The binder covers a long loop, one face of a neighbouring helix and a few strand residues on a glyoxalase/bleomycin resistance protein/dioxygenase from Rhodobacterales. All structures and binding outcomes described here were predicted by computation, and none was measured.

Target: MITGLDHINLQTVQLAAMVKWYDEVMHLHPGKRPAFPFDGAWLYAGDRPVIHVVEVADAPPPAADLALEHVAFRASGLPAFVRRLREGNHRHRLVQVPGVPIVQVNVWDPDGNHLHVDFDAAEADGQGFEIEPFRVSKIEA

Starting antibody Fv: VH: QVQLQESGPGLVKPSQTLSLTCSFSGFSLADSFVAVGWIRQPSGKGLEWLAYIIGGLESKYNPSLKSRLTISKDTSKNQVSLKITSVTAADTAVYFCARRENYYFGYWGQGTLVTVSS VL: DIQMTQSTSSLSASVGDRVTITCRASQRAYYSLAWYQQKPGKAVKLLIYYASTLESGVPSRFSGSGSGTDYTLTISSLQQEDFATYFCQQGSKGTFTFGQGTKLEIK

Predicted complex (target, then binder):
Amino acid sequence: MITGLDHINLQTVQLAAMVKWYDEVMHLHPGKRPAFPFDGAWLYAGDRPVIHVVEVADAPPPAADLALEHVAFRASGLPAFVRRLREGNHRHRLVQVPGVPIVQVNVWDPDGNHLHVDFDAAEADGQGFEIEPFRVSKIEA
Amino acid sequence: QVQLQESGPGLVKPSQTLSLTCSFSGFSLADSFVAVGWIRQPSGKGLEWLAYIIGGLESKYNPSLKSRLTISKDTSKNQVSLKITSVTAADTAVYFCARRENYYFGYWGQGTLVTVSS
Amino acid sequence: DIQMTQSTSSLSASVGDRVTITCRASQRAYYSLAWYQQKPGKAVKLLIYYASTLESGVPSRFSGSGSGTDYTLTISSLQQEDFATYFCQQGSKGTFTFGQGTKLEIK
Repeated sequence: MITGLDHINLQTVQLAAMVKWYDEVMHLHPGKRPAFPFDGAWLYAGDRPVIHVVEVADAPPPAADLALEHVAFRASGLPAFVRRLREGNHRHRLVQVPGVPIVQVNVWDPDGNHLHVDFDAAEADGQGFEIEPFRVSKIEA
Repeated sequence: QVQLQESGPGLVKPSQTLSLTCSFSGFSLADSFVAVGWIRQPSGKGLEWLAYIIGGLESKYNPSLKSRLTISKDTSKNQVSLKITSVTAADTAVYFCARRENYYFGYWGQGTLVTVSS
Repeated sequence: DIQMTQSTSSLSASVGDRVTITCRASQRAYYSLAWYQQKPGKAVKLLIYYASTLESGVPSRFSGSGSGTDYTLTISSLQQEDFATYFCQQGSKGTFTFGQGTKLEIK
């Protein structure tokens, strides 16, 4: 019986930049990792290492060419998250999910991997955020 | 609680084989997160990593010491052993065993002095 | 092989001083960079890993920083028990090298 998604694995040629971005932007922090003979990091949400990063010699194919288009996280603290993105001048886009009380914050890591972080839409109340309507461009084009 | 303790011969004659044993408690080499390694320190000098062994992966050795080193484990006894062949006075040092996780050694033994002298 | 250099072999300081110990790597080391404390007759103690992350139980007066090839260990207000030898270490690609050590002595 599958009980949930355990982690994702990312290959990168820029381990330092990737770990720094996830640590500072996503608050997914480096922590305990097995004694592998190759370089990498395990990035933690609380006690769970949800992203495994491996440094490789040659750049993997660009993320835009992959069918696995994004990874999503659920979180709280939407105003603080948006403030970090603005202050760090990180690319982001807020989107309202139709029919559910969720606002997505779309972000791209240093390798261009697409992620979004989902928040309760009530957290956007009174904040004055510019929230775009949901678009399914690859389906509707 | 994690503890490691080295044992060795104290004195070894030149050209002989130096054998060291690390006995540890509070963890097992069946844990894929850890390795046990050996580091040495000549008197008044810096630290030199020698080797480590991981429960489920191959051992790794300091390349500068070539084929003089052999590391082995006995998982049921919680022991790791190191052999150094053809010793000289340059192998006189305090020998530490330590538990490795990730990129660092988190727990160290007290060390055991080995003197190479005739 | 990544070489680790601690150009200062000893420092003299007084209790209460701010102390900085430096380490240079021949190549980028950041996530494999650790700092250790060694006292005579005591086991070696891990202080810092990932260049800047404090090991559990280590006092907050210790901090690590650095980027690229240059790294520092800082003790913000030196205590009597901090007089020891300090080593930096890199562990990239499953191999380990240590700096020569910096001995911190009472002035």

The prefixes H: and L: mark the binder's heavy and light chains, and unprefixed residues belong to the target. Numbering is sequential along each chain.

At the start, the heavy chain gripped the target loop between Lys32 and Gly40, with H:Glu101 forming a salt bridge to Lys32. The light chain met both ends of the loop and the helix at Ala16 and Val19.

## Design 1: CDR-H3

With H:p.Asn102Asp, predicted affinity rose. The asparagine had hydrogen-bonded to Arg33, and the similarly sized but negative aspartate formed a salt bridge instead, which probably explains the gain. H:Phe33 and H:Tyr103 also picked up contacts with Arg33. This became the current lead.

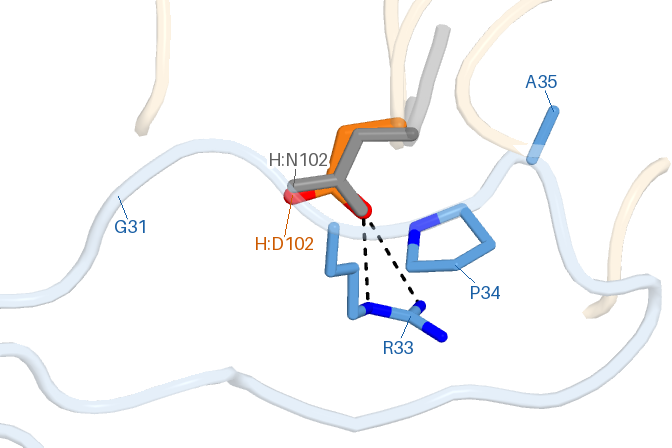
H:p.Asn102Asp, with the old side chain gray, the new one orange, and target residues Gly31, Arg33, Pro34 and Ala35 blue. Throughout, dashed lines are the polar contacts of just the one model drawn; the text goes by what most predictions agree on, which may be fewer bonds.

## Design 2: CDR-H1

H:p.Ser32Ile left the ranking about level. Serine had only grazed Pro34 and Ala35, whereas isoleucine rested against Pro34 and made a backbone hydrogen bond with Ala35. The added contacts brought no clear benefit, and the current lead stood.

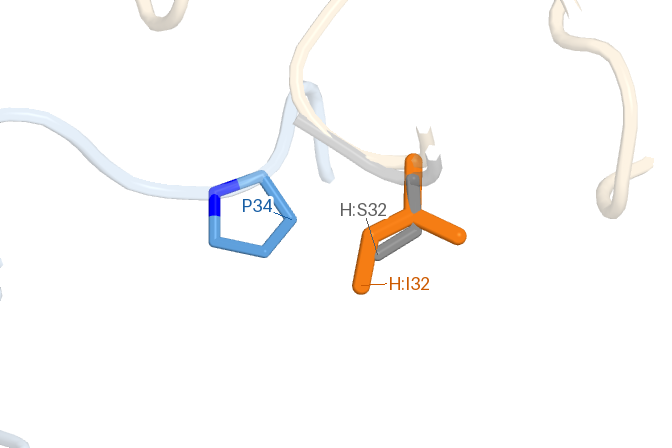
H:p.Ser32Ile beside Pro34.

## Design 3: CDR-L2

The predicted effect of L:p.Ala51Thr was neutral. Neither residue made a lasting contact with the target, and the substitution was not kept.

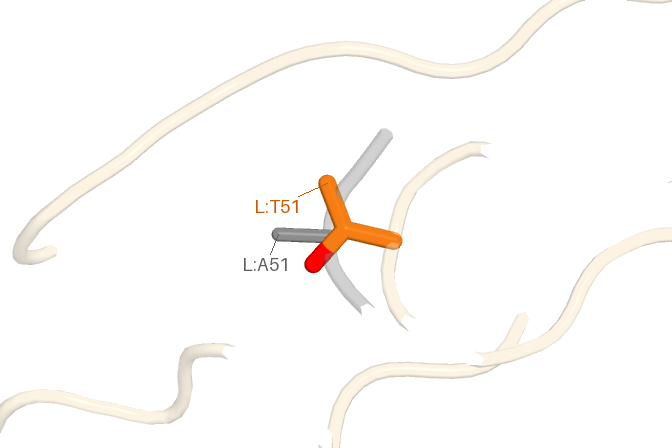
L:p.Ala51Thr, with no target residue near enough to draw.

## Design 4: CDR-H2 and CDR-H3

H:p.Gly55Ala + H:p.Leu57Tyr + H:p.Arg100Lys ranked higher. Where leucine had scarcely reached the loop, H:Tyr57 lay across Phe36, Pro37 and Phe38, a nonpolar patch well suited to an aromatic ring. H:Tyr52 and H:Lys60 also closed on Pro37. H:Lys100 kept the arginine's hydrogen bonds to the backbone of Ala35 and Phe36, while H:Ala55 stayed off the target. The tyrosine is a plausible contributor, but it was not tested alone. All three substitutions entered the current lead.

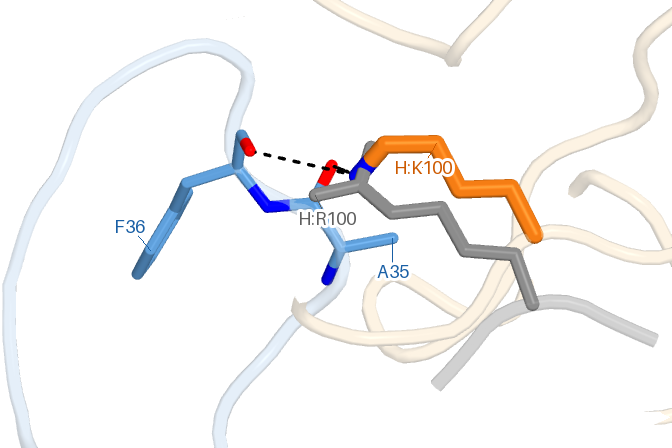
H:p.Arg100Lys beside Ala35 and Phe36.

## Design 5: The light-chain loops

Predicted affinity fell sharply with L:p.Tyr30Phe + L:p.Tyr50Met + L:p.Lys93Leu. Previously, L:Tyr30 had touched Ala16, L:Tyr50 had hydrogen-bonded to the Gly31 backbone, and the L:Lys93 backbone had bonded to Asp39. The variant could not be placed reliably on the target, so lost polar contacts are only a possible cause. It was dropped.

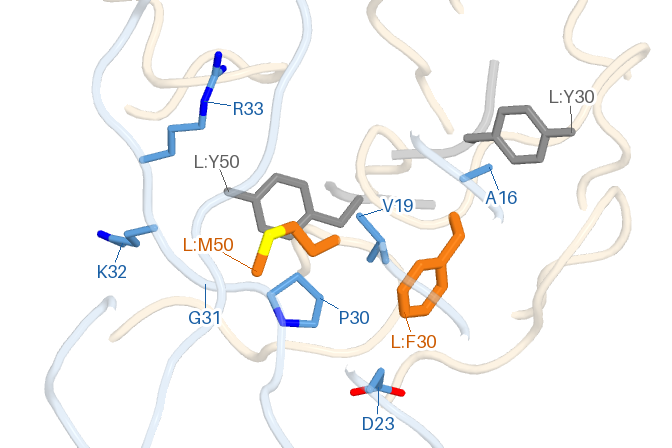
L:p.Tyr50Met + L:p.Tyr30Phe near Ala16, Val19, Asp23 and Pro30 to Arg33.

## Design 6: CDR-H2 and CDR-H3

Restoring two starting residues, H:p.Tyr57Leu + H:p.Asp102Asn, gave a much poorer predicted binder. Leucine merely brushed Phe36 and Pro37, and the Arg33 salt bridge reverted to a hydrogen bond. Either loss could have mattered, and the current lead stayed.

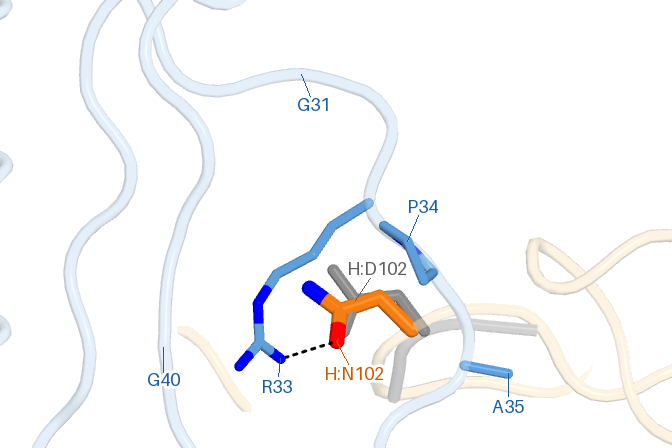
H:p.Asp102Asn among Gly31, Arg33, Pro34, Ala35 and Gly40.

## Design 7: CDR-H2 and CDR-L1

H:p.Tyr57Ile + L:p.Tyr31Trp ranked lower and was set aside. Isoleucine held Pro37 but lost both phenylalanines, while tryptophan met Val19 and Pro30 just as L:Tyr31 had. The contacts therefore point toward the heavy-chain substitution, without proving it responsible.

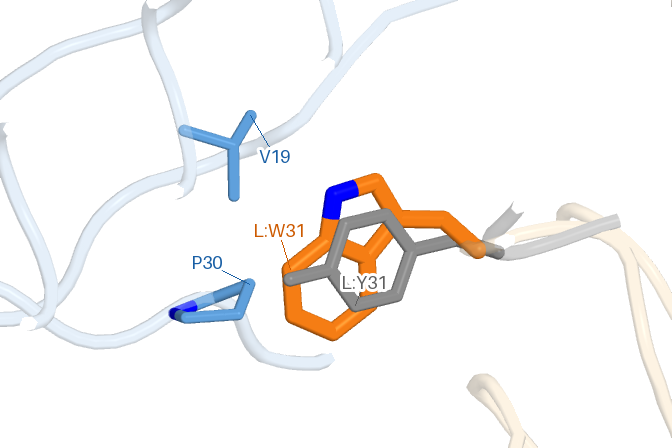
L:p.Tyr31Trp beside Val19 and Pro30.

## Design 8: CDR-H2 and CDR-H3

For H:p.Ile54Thr + H:p.Tyr57Phe + H:p.Asp102Asn, the predicted effect was strongly negative. H:Phe57 covered Ala35 to Pro37 but missed Phe38, and threonine largely withdrew from Ala35. The Arg33 salt bridge and the hydrogen bonds from H:Lys100 also disappeared. Keeping an aromatic ring apparently could not offset these losses, and nothing was carried forward.

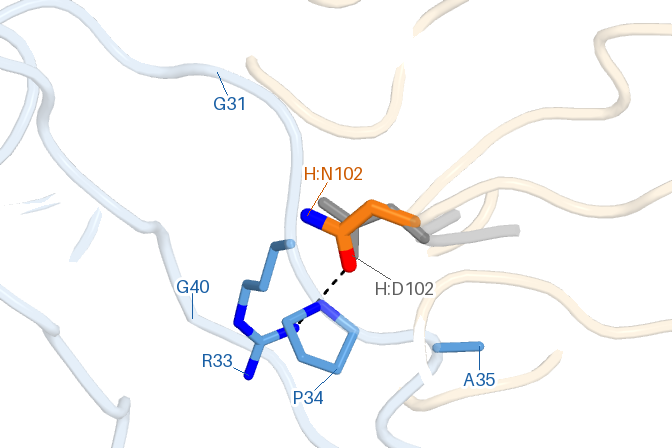
H:p.Asp102Asn near Gly31, Arg33 to Ala35, and Gly40.

## Design 9: The heavy-chain loops

H:p.Ser32Ile + H:p.Lys60Glu + H:p.Lys100Arg was expected to hurt binding and was not kept. Isoleucine added contact with Pro34, and glutamate still touched Pro37, although H:Tyr52 no longer did. H:Arg100 retained the bonds to the loop backbone but brought its positive charge close to Arg33, so repulsion may have contributed.

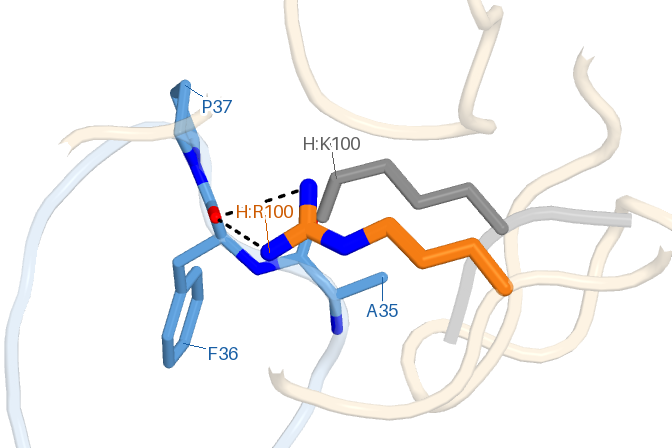
H:p.Lys100Arg beside Ala35, Phe36 and Pro37.

## Design 10: The heavy-chain loops

H:p.Ser32Glu + H:p.Ile54Lys + H:p.Glu101Met ranked far lower. The new side chains met Pro34, Ala35 and Lys32 respectively, but the binder shifted. L:Tyr30 gained helix contacts while H:Tyr57 lost Phe36 and Phe38. Altering three charges at once may have unsettled the fit around the loop. The current lead was retained.

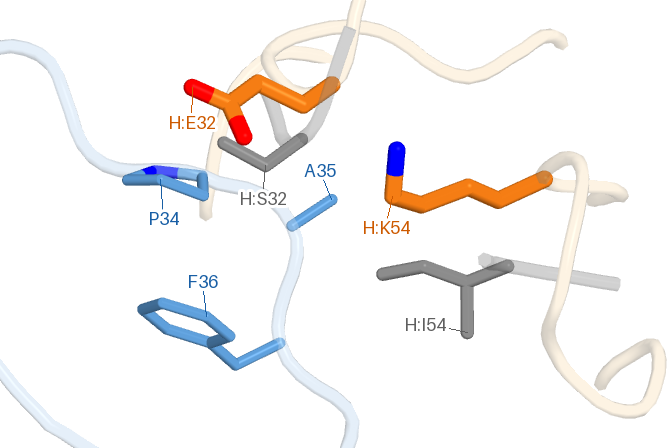
H:p.Ser32Glu + H:p.Ile54Lys beside Pro34, Ala35 and Phe36.

## Design 11: CDR-H1

Predicted affinity hardly moved with H:p.Ser32Asp. Aspartate gave up the serine's backbone hydrogen bond to Ala35, but neighbouring H:Phe33 took it over, also trading Lys32, Arg33 and Trp42 for Phe36. This rearrangement may have compensated. The substitution was not adopted.

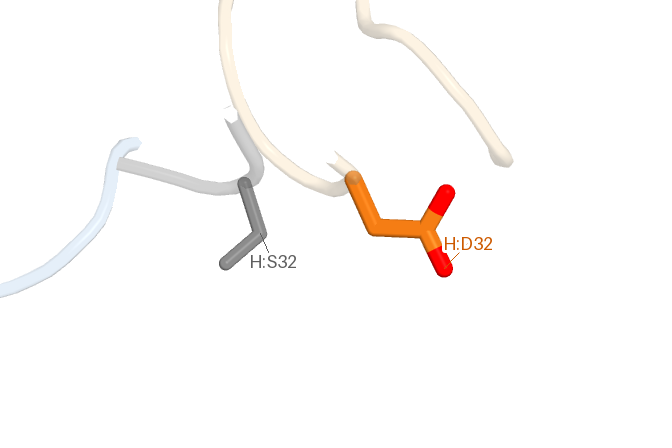
H:p.Ser32Asp, with the old binder overlaid on the new pose and no target residue near enough to draw.

## Design 12: CDR-H2 and CDR-H3

H:p.Tyr57Asn + H:p.Asp102Asn was a far poorer predicted binder and was discarded. Small, polar H:Asn57 lost hold of the Phe36 to Phe38 patch, and H:Tyr52 and H:Lys60 let go of Pro37. As in design 6, the Arg33 salt bridge vanished too, so the two effects could not be separated.

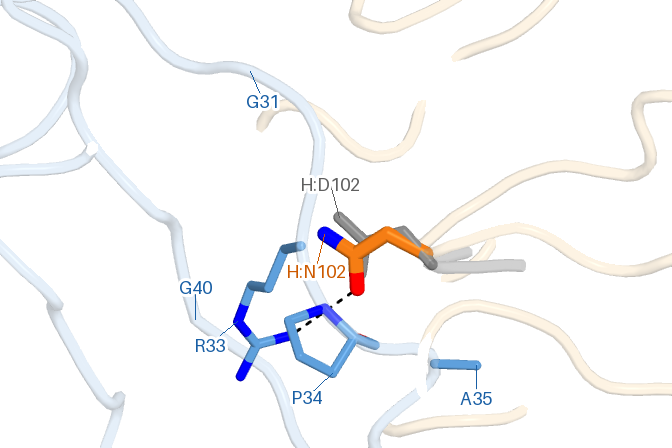
H:p.Asp102Asn with Arg33 and nearby Gly31, Pro34, Ala35 and Gly40.

## Design 13: CDR-H3

With H:p.Glu101Arg, predicted affinity fell steeply. In the current lead the glutamate only skimmed Ala35, and the variant gave no dependable pose, so contacts do not explain the result. A positive charge near Lys32 and Arg33 may have been repelled. Glutamate stayed.

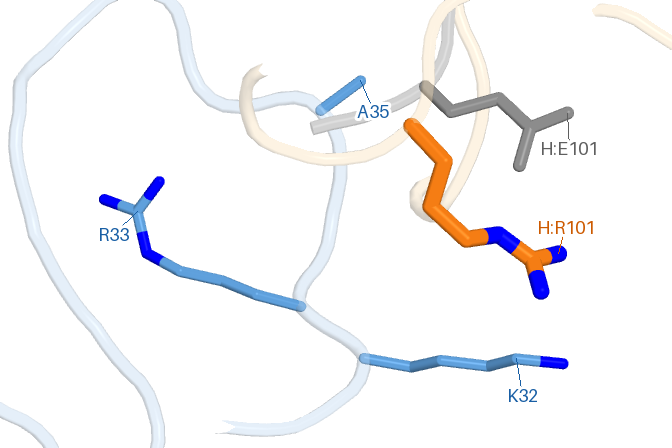
H:p.Glu101Arg near Lys32, Arg33 and Ala35.

## Design 14: CDR-H2

On its own, H:p.Ile54Thr had a negative predicted effect. The smaller, more polar threonine barely reached Ala35, and the losses spread: H:Tyr52 left Pro37, H:Tyr57 left Phe38, and H:Lys100 lost its bond to Ala35. Isoleucine, which was retained, probably helped seat the loop against these neighbours.

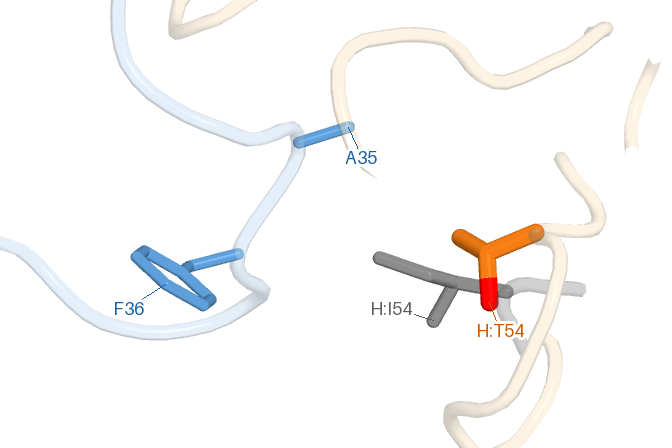
H:p.Ile54Thr beside Ala35 and Phe36.

## Design 15: CDR-H1 and CDR-L1

H:p.Ser32Ile + L:p.Tyr31Pro was a better predicted binder. Isoleucine again added Pro34. Proline touched Leu15 instead of Val19 and Pro30, while L:Tyr30 extended onto Val19 and Lys20 and L:Tyr50 reached Pro30. The compact proline may have made room for them. Meanwhile, H:Tyr52 lost Pro37 and H:Lys100 its bond to Phe36.

Isoleucine alone had been neutral in an earlier background, which suggests a role for the proline or the pairing. Both substitutions joined the current lead.

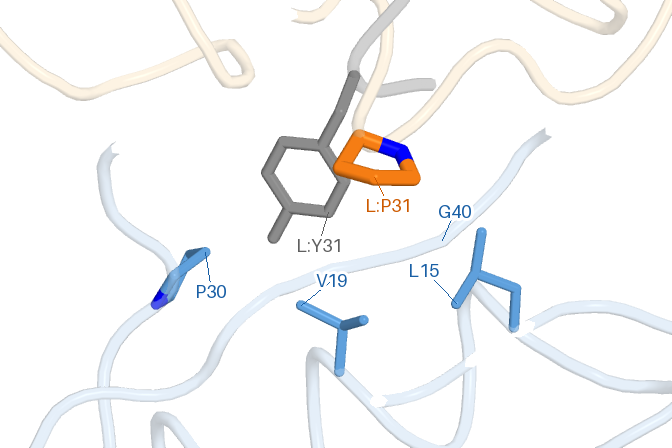
L:p.Tyr31Pro among Leu15, Val19, Pro30 and Gly40.

## Design 16: Both chains

H:p.Ile32Phe + H:p.Tyr57Leu + L:p.Tyr30Ile ranked much lower and was dropped. H:Phe32 met Phe36 but gave up Pro34 and the Ala35 hydrogen bond, and H:Leu57 kept only Pro37. L:Ile30 came almost free of the helix, and framework residue L:Ser67 lost its hydrogen bond to Lys20. With all three sites disturbed, none could be singled out.

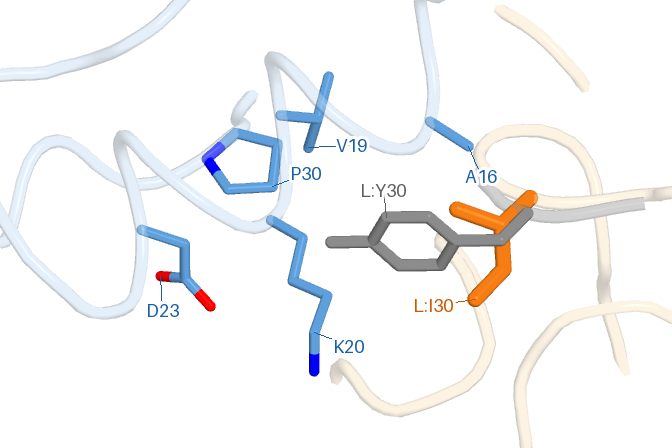
L:p.Tyr30Ile near Ala16, Val19, Lys20, Asp23 and Pro30.

## Design 17: CDR-L1

L:p.Tyr30Trp lowered predicted affinity. Tryptophan still lay against Ala16 and Val19, but its position's contact with Lys20 was gone, as was the hydrogen bond from L:Ser67. The larger ring probably fitted this helix face less well, and tyrosine stayed.

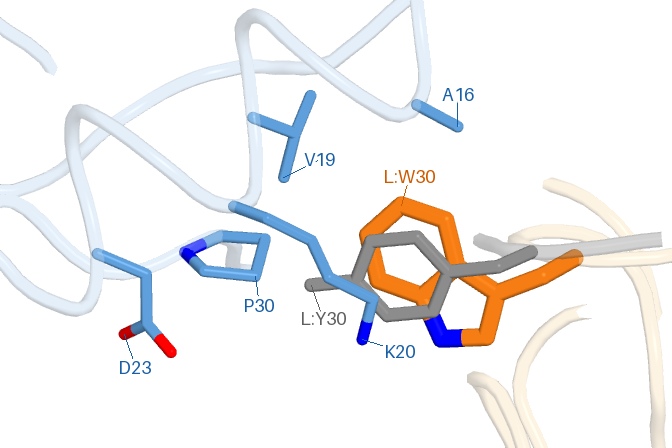
L:p.Tyr30Trp near Ala16, Val19, Lys20, Asp23 and Pro30.

## What the predictions favor

Design 15 was the best overall, ranking far above the start with a confidently predicted interface. It carried H:p.Ser32Ile + H:p.Gly55Ala + H:p.Leu57Tyr + H:p.Arg100Lys + H:p.Asn102Asp + L:p.Tyr31Pro.

Final sequence: VH: QVQLQESGPGLVKPSQTLSLTCSFSGFSLADIFVAVGWIRQPSGKGLEWLAYIIAGYESKYNPSLKSRLTISKDTSKNQVSLKITSVTAADTAVYFCARKEDYYFGYWGQGTLVTVSS VL: DIQMTQSTSSLSASVGDRVTITCRASQRAYPSLAWYQQKPGKAVKLLIYYASTLESGVPSRFSGSGSGTDYTLTISSLQQEDFATYFCQQGSKGTFTFGQGTKLEIK

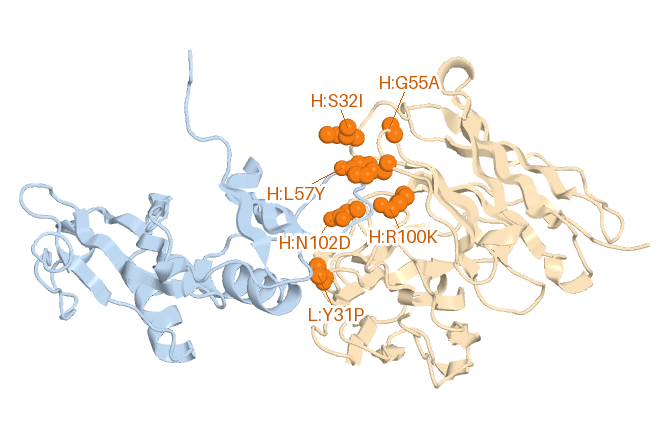
The final complex, with the target pale blue, the binder pale orange and side chains that differ from the start as orange spheres.

Along the target loop, the predictions favor acidic side chains opposite the basic stretch: H:Asp102 at Arg33 and H:Glu101 at Lys32. They favor nonpolar contact further along, with H:Ile54 on Ala35 and H:Tyr57 across Phe36 to Phe38, although the tyrosine was only tested in combinations. H:Ile32 and H:Phe33 cover Pro34, and hydrogen bonds to the backbone of Gly31, Ala35, Pro37 and Gly40 complete the modelled grip. At the helix, the preferred arrangement is L:Tyr30 spanning Ala16, Val19 and Lys20, beside a compact L:Pro31.

Single substitutions argue against arginine at H:101, threonine at H:54 and tryptophan at L:30. Combined substitutions also caution against giving up the charge at H:102 or placing a smaller, nonaromatic side chain at H:57.